Mutational analysis of a minibinder against ClpS

The target is the ATP-dependent Clp protease adaptor protein ClpS from Aquificota.

Target sequence: MGIGFEVQEEKKTEIGIPAKVIVYNDDWHTFEEVIYQLMKAIKCDLATAEALTWEIHTKGKAVVFEGDLEEALYVQNVLEEIDLSVEVII

Starting binder sequence: SERRRLRRMLRNVRRLIAKALRRIAEIEAAAEDEDDEEARREIRELLRKIEAMLAVYARLYERYLRASQ

Modelled complex:
Amino acid sequence: MGIGFEVQEEKKTEIGIPAKVIVYNDDWHTFEEVIYQLMKAIKCDLATAEALTWEIHTKGKAVVFEGDLEEALYVQNVLEEIDLSVEVII
Amino acid sequence: SERRRLRRMLRNVRRLIAKALRRIAEIEAAAEDEDDEEARREIRELLRKIEAMLAVYARLYERYLRASQ
């Protein structure tokens, strides 16, 4: 079984549903805290985390991850470790 | 810990299911009559999503029980 998520099976017996993870702006996290936690949660590079952090700040929110629901729930859990405001949309 | 992480994920799935159920109730309340095809189609889609979320919940719950042993 590979480390990547979706393992190819004989059929789609465990079909994931598409989900998005949204992070909302808040007034109590520094840019650096958000950047680090994004890199940890979604395994992105610094430039991506910086761009997302800026979008959250300037637009009030950003979609930081898209994948199946279980992946999104895991991402949500990591982001919430530092009390970021997170929503999962299906 | 993995147990604590799984507990939080299970809670978040329950919240998503509750949100879908509330949306169904809103659609039913706004429907003009029992033959509103648009309302019925939206409810069927929400029920499909709830079914999928319950499947995810079951998998996470099994992992949670194993982490408790």

Every structure and binding effect described here is a computational prediction, not a measurement.

The first variant changes the binder's asparagine 12 to histidine and methionine 53 to tyrosine, and we expect binding to be far weaker than the starting design's. Originally, Asn12 in helix 1 hydrogen-bonds to and rests against the target's Gln76, while Met53 in helix 2 meets the target's Ile90. The variant cannot be placed reliably on the target, and neither mutation can be singled out. The starting sequence remains the working design.

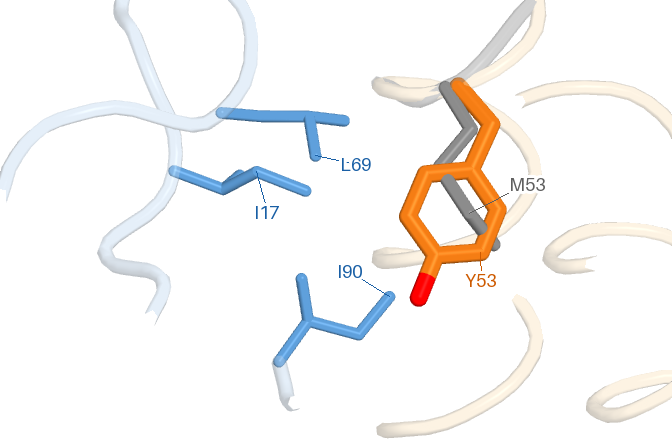
Methionine 53 to tyrosine, overlaid on the earlier pose, with the old side chain gray, the new one orange and target Ile17, Leu69 and Ile90 blue. The close-ups each come from a single predicted structure, whose polar contacts are dashed; some don't hold up in repeat predictions, and the text doesn't count them.

Carrying arginine 15 to lysine, the binder is predicted to bind much as the working design does. Neither side chain at this helix 1 position makes lasting contact with the target, and the mutation is not kept.

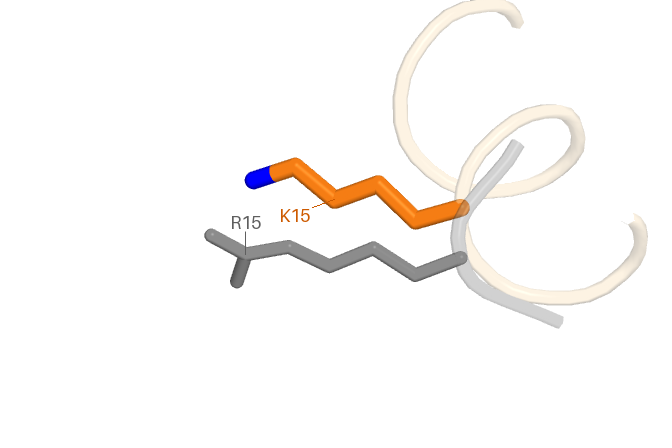
Arginine 15 to lysine, with no target residue close enough to draw.

In our computational screen, leucine 16 to glutamate with arginine 59 to glutamate is predicted to weaken binding greatly. Leu16 lies against the target's Val88, and Arg59 forms salt bridges with the target's Glu14 and Glu70. No reliable pose emerges, and the pair is dropped. Burying a charge and setting an acid opposite acids are both plausible causes.

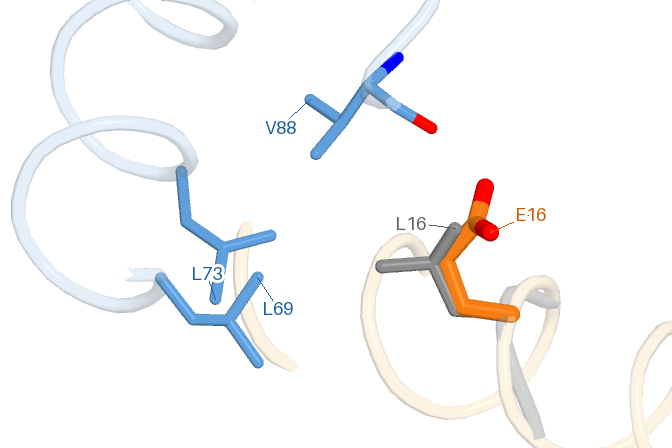
Leucine 16 to glutamate, overlaid on the earlier pose, with target Leu69, Leu73 and Val88.

With the working design as the baseline, arginine 5 to methionine raises predicted affinity. Arg5, early in helix 1, contacts the target's Tyr74 and Asn77, whereas Met5 contacts only the tyrosine. A flexible, uncharged side chain may suit that aromatic surface because it sheds water more easily. Met5 enters the working design.

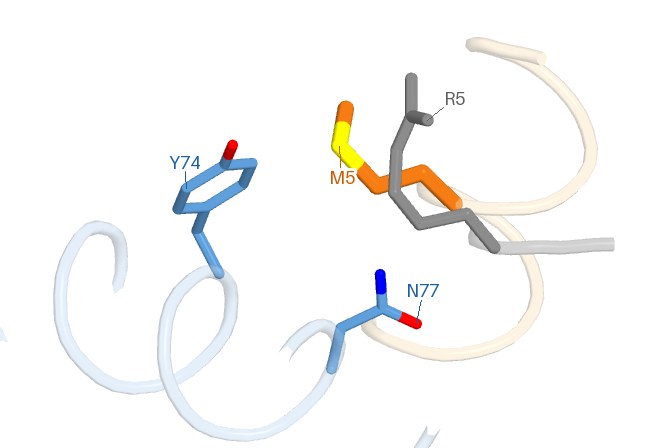
Arginine 5 to methionine, with target Tyr74 and Asn77.

For the leucine 16 to tyrosine variant, we expect weaker binding than the working design's. Tyr16 retains contact with the target's Val88, reaches its Leu73 and Ile90, and hydrogen-bonds to its Gln76, but the binder's Asn12 stops packing against that glutamine. The larger ring may disturb the neighboring fit despite touching more surface. Leu16 stays.

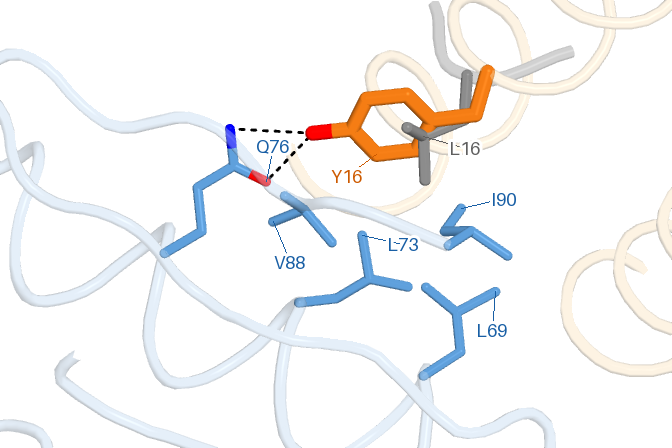
Leucine 16 to tyrosine, with target Leu69, Leu73, Gln76, Val88 and Ile90.

With arginine 8 to lysine, the binder is predicted to be about as strong as the working design. In that design, Arg8 in helix 1 hydrogen-bonds to and lies against the target's Asn77, which Lys8 only grazes. Met53 gains contact with the target's Ile17, while Asn12 loses its packing against the target's Gln76. These shifts may offset one another, and Arg8 is retained.

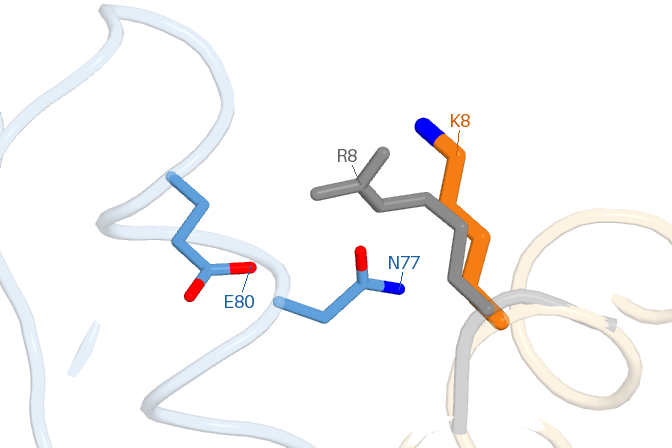
Arginine 8 to lysine, with target Asn77 and Glu80.

Arginine 8 to phenylalanine with arginine 63 to leucine is predicted to weaken binding. Phe8 still touches the target's Asn77 but cannot supply the hydrogen bond. In helix 2, Leu63 gives up the salt bridge to the target's Glu70, although the binder's Val56 now touches that glutamate. Either lost polar interaction could explain the decline, and both mutations are discarded.

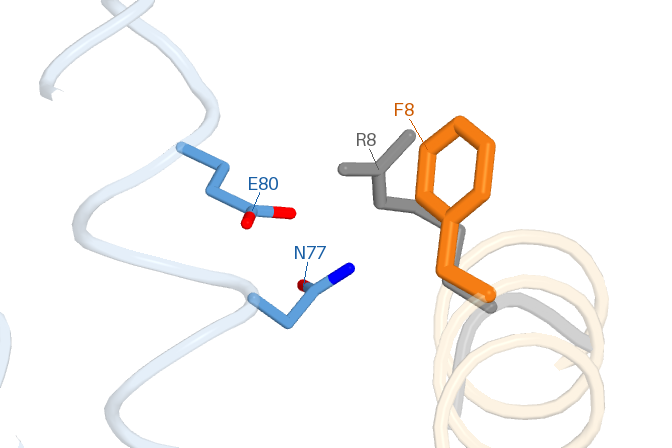
Arginine 8 to phenylalanine, with target Asn77 and Glu80.

Relative to the working design, arginine 15 to tyrosine with methionine 53 to valine keeps computed affinity near baseline. Position 15 loses a marginal contact with the target's Glu80, which now pairs with the binder's Arg11. Val53 meets the target's Leu69 in place of Ile90, and the binder's Leu16 picks up that isoleucine. The contacts seem merely redistributed, and the pair is not adopted.

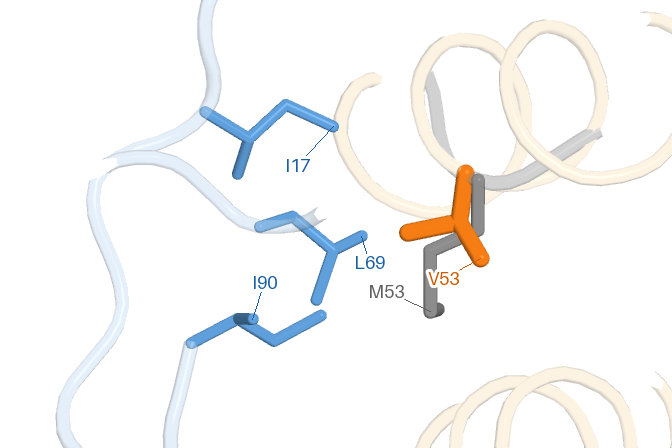
Methionine 53 to valine, with target Ile17, Leu69 and Ile90.

For the variant combining valine 13 to leucine and alanine 52 to leucine, we expect stronger binding than the working design's. Position 13 in helix 1 still meets the target's Leu73, and position 52 in helix 2 its Ile17, while Asn12 gains a hydrogen bond to the target's Glu80. The longer aliphatic side chains may cover these hydrophobic partners more fully, though their separate contributions are unknown. Both join the working design.

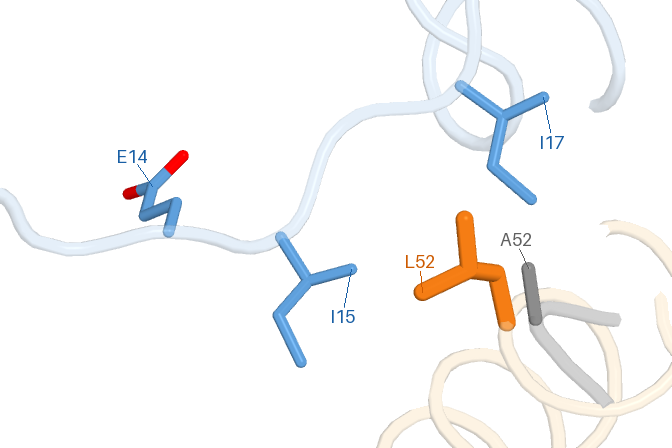
Alanine 52 to leucine, with target Glu14, Ile15 and Ile17.

Carrying lysine 49 to phenylalanine, the binder is predicted to be far weaker than the working design. Lys49 in helix 2 rests against the target's Ile90 and hydrogen-bonds to its backbone. Phe49 touches both Ile17 and Ile90 of the target but has no donor, suggesting that added hydrophobic contact cannot replace the polar bond. Lys49 is kept.

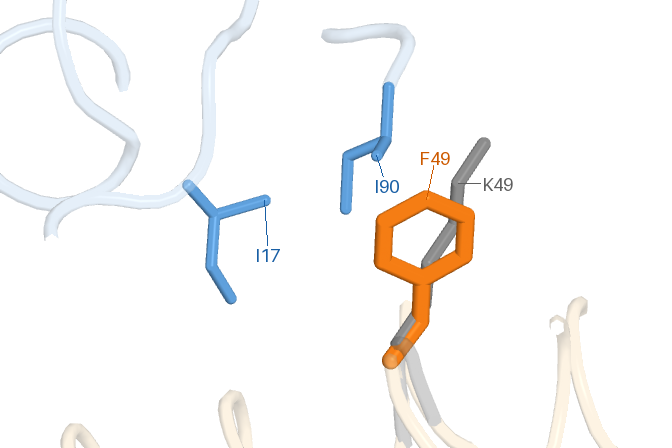
Lysine 49 to phenylalanine, with target Ile17 and Ile90.

In the screen, alanine 31 to glycine with leucine 54 to tyrosine is predicted to leave binding essentially unchanged. Position 31 in the binder's loop and position 54 in helix 2 have no persistent target contact before or after. Neither mutation is carried forward.

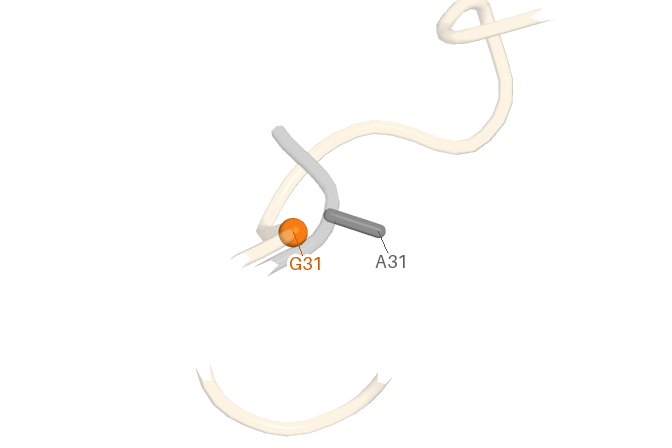
Alanine 31 to glycine, with no target residue within drawing range.

Against the working design, leucine 13 to phenylalanine with arginine 63 to asparagine sharply lowers predicted affinity. Leu13 sits against the target's Leu73 and Arg63 pairs with the target's Glu70, but the variant has no dependable pose. Crowding by the ring, loss of the charge, or both may be responsible. The pair is rejected.

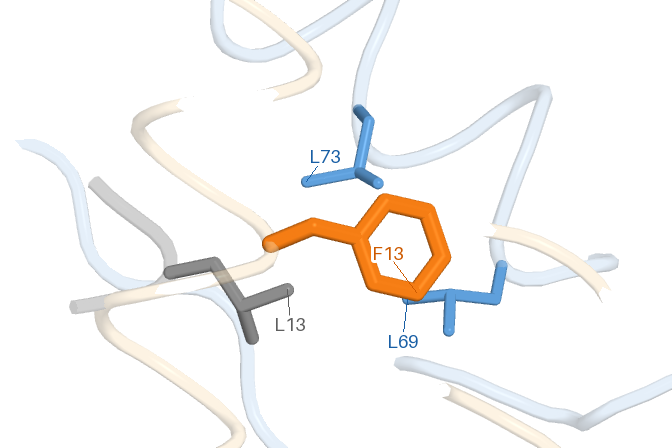
Leucine 13 to phenylalanine, with target Leu69 and Leu73.

For leucine 16 to phenylalanine with leucine 52 to tyrosine, we expect weaker binding than the working design's. Phe16 adds the target's Leu69 and Ile90 to its Val88 contact. Tyr52 spans the target's Gly16 and Ile17 and hydrogen-bonds to its Asp68, and the binder's Arg48, Lys49 and Met53 also gain contacts with that glycine or isoleucine. However, Asn12 loses its packing against the target's Gln76 and its bond to Glu80, and Lys19 loses its salt bridge to the target's Glu87. These helix 1 losses may outweigh the gains, and both leucines stay.

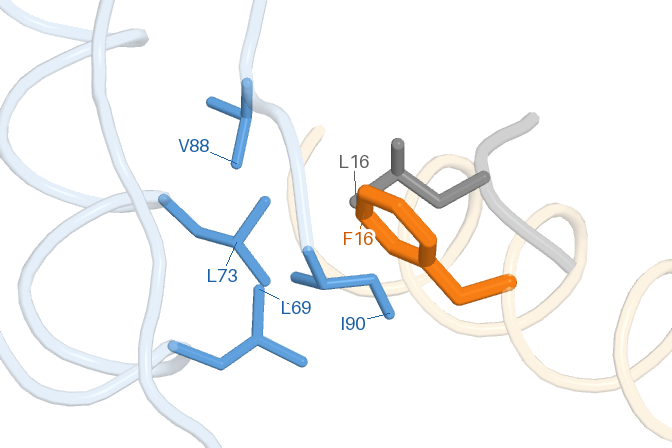
Leucine 16 to phenylalanine, with target Leu69, Leu73, Val88 and Ile90.

With leucine 16 to lysine and leucine 60 to methionine, the binder is predicted to be much weaker than the working design. Lys16 keeps contact with the target's Val88, hydrogen-bonds to its backbone and reaches the nearby Ile90. Met60 in helix 2 adds the target's Leu73 to its Glu70 contact, and Arg8 gains contact with the target's Asn77. Placing a charge among hydrophobic residues is a likely cost, although the two mutations are not separated. Neither is retained.

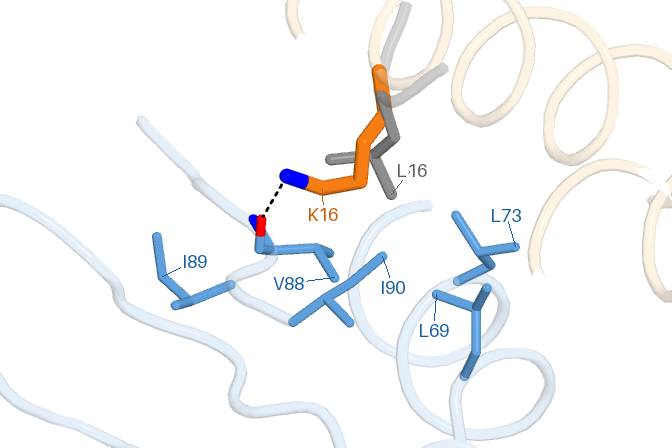
Leucine 16 to lysine, with target Leu69, Leu73, Val88, Ile89 and Ile90.

On its own, methionine 53 to tyrosine is predicted to weaken binding greatly. Tyr53 meets the target's Leu69 and Ile90, as Met53 does in the working design, but Leu16 loses contact with the target's Val88. The rigid ring may prevent the neighboring helix from seating closely, which could also have contributed to the first variant's result. Met53 remains.

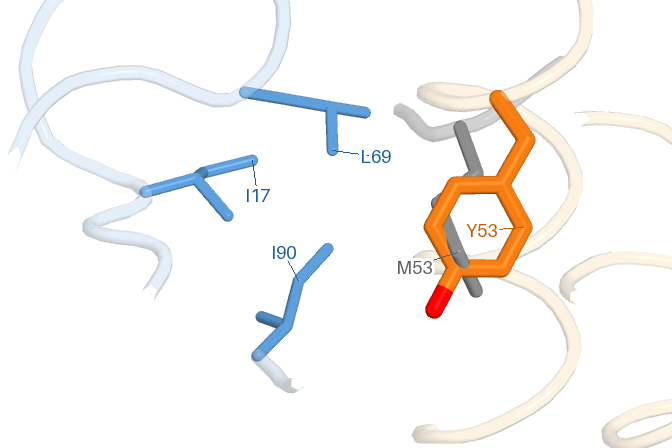
Methionine 53 to tyrosine, with target Ile17, Leu69 and Ile90.

With the working design as the baseline, glutamate 38 to alanine leaves modelled affinity about level. Neither residue at this helix 2 position engages the target steadily, and the mutation is set aside.

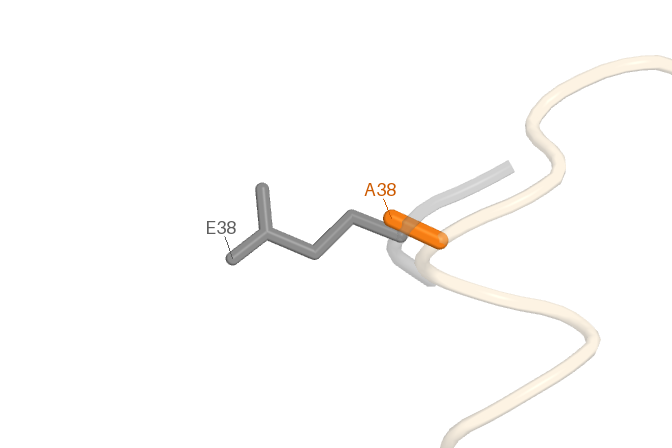
Glutamate 38 to alanine, with no target residue near enough to show.

For the leucine 13 to isoleucine variant, we expect weaker binding than the working design's. Ile13 keeps the target's Leu73 as a partner and adds its Leu69, but Asn12 loses the hydrogen bond to the target's Glu80. That bond is also absent with the original valine, so branching close to the backbone may fit less well here. Leu13 is retained.

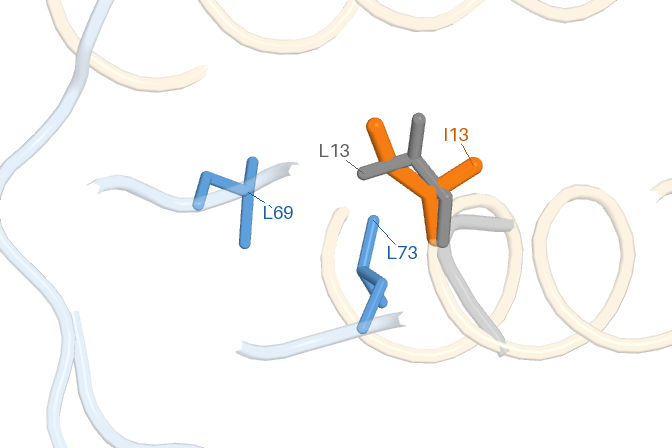
Leucine 13 to isoleucine, with target Leu69 and Leu73.

Carrying asparagine 12 to lysine, the binder is predicted to be far weaker than the working design. Lys12 lies along the target's Leu73, Gln76 and Asn77 and forms a salt bridge with its Glu80, in place of asparagine's hydrogen bonds to Gln76 and Glu80. Meanwhile, Leu16 parts from the target's Val88, and Lys19 from the target's Glu87. The longer side chain may displace this stretch of helix 1. Asn12 stays.

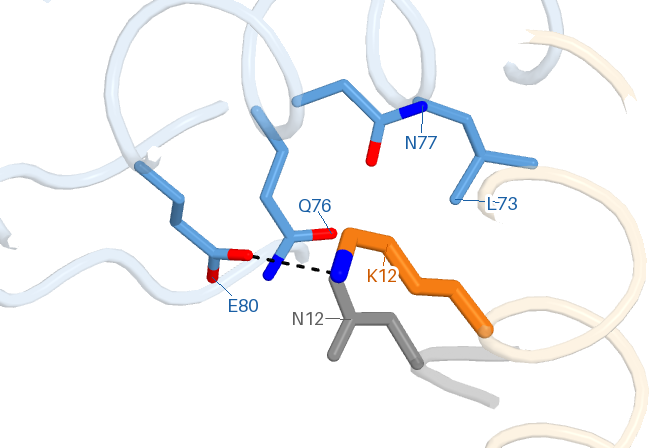
Asparagine 12 to lysine, with target Leu73, Gln76, Asn77 and Glu80.

Screened alone, alanine 31 to glycine is predicted to make little difference to binding. This loop position again has no lasting target contact with either residue, and the working design stands.

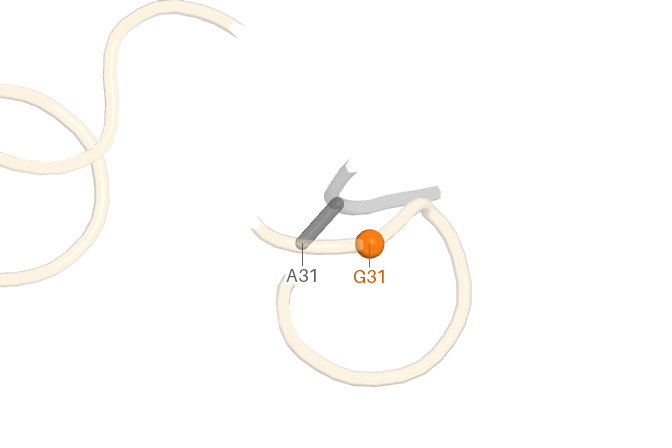
Alanine 31 to glycine, with no target residue close enough to appear.

The best design carries arginine 5 to methionine, valine 13 to leucine and alanine 52 to leucine. It is predicted to bind far better than the starting design, with a confidently modelled interface.

Final binder sequence: SERRMLRRMLRNLRRLIAKALRRIAEIEAAAEDEDDEEARREIRELLRKIELMLAVYARLYERYLRASQ

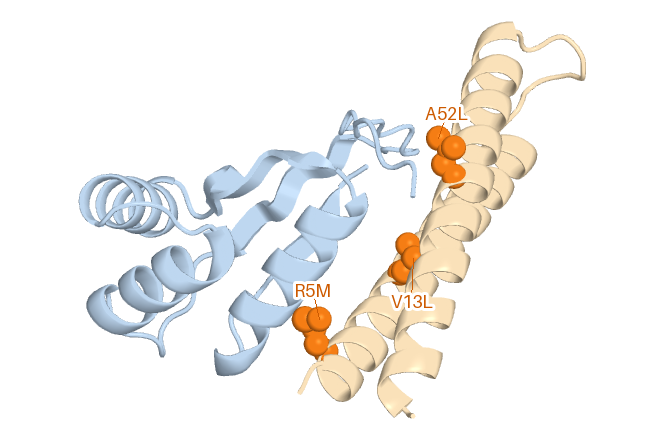
The final complex, with the target pale blue, the binder pale orange and side chains that differ from the start as orange spheres.

Against this target, the predictions favor a nonaromatic, hydrophobic core. On helix 1, Met5, Met9 and Leu13 cover the target's Leu73 and Tyr74, and Leu16 meets its Val88. On helix 2, Leu52 and Met53 cover the target's Ile17, Leu69 and Ile90. Around this core they favor specific polar partners: a short hydrogen-bonding Asn12 for the target's Gln76 and Glu80, and Lys49 for the backbone of its Ile90. The best design also sets Arg8 against the target's Glu80, Lys19 against its Glu87, and Arg59 and Arg63 against its Glu70, although no variant removes one of these charges in isolation.

The predictions disfavor tyrosine at binder positions 16 and 53, phenylalanine at 49, lysine at 12 and isoleucine at 13. Paired mutations argue less directly against a charge or phenylalanine at 16, aromatic rings at 13 and 52, and removal of the arginines facing the target's Glu70. The substitutions tried at binder positions 15, 31, 38 and 54 make little difference. Added contacts are a poor guide to predicted affinity when they come at the expense of those made by the binder's Asn12, Leu16 or Lys49.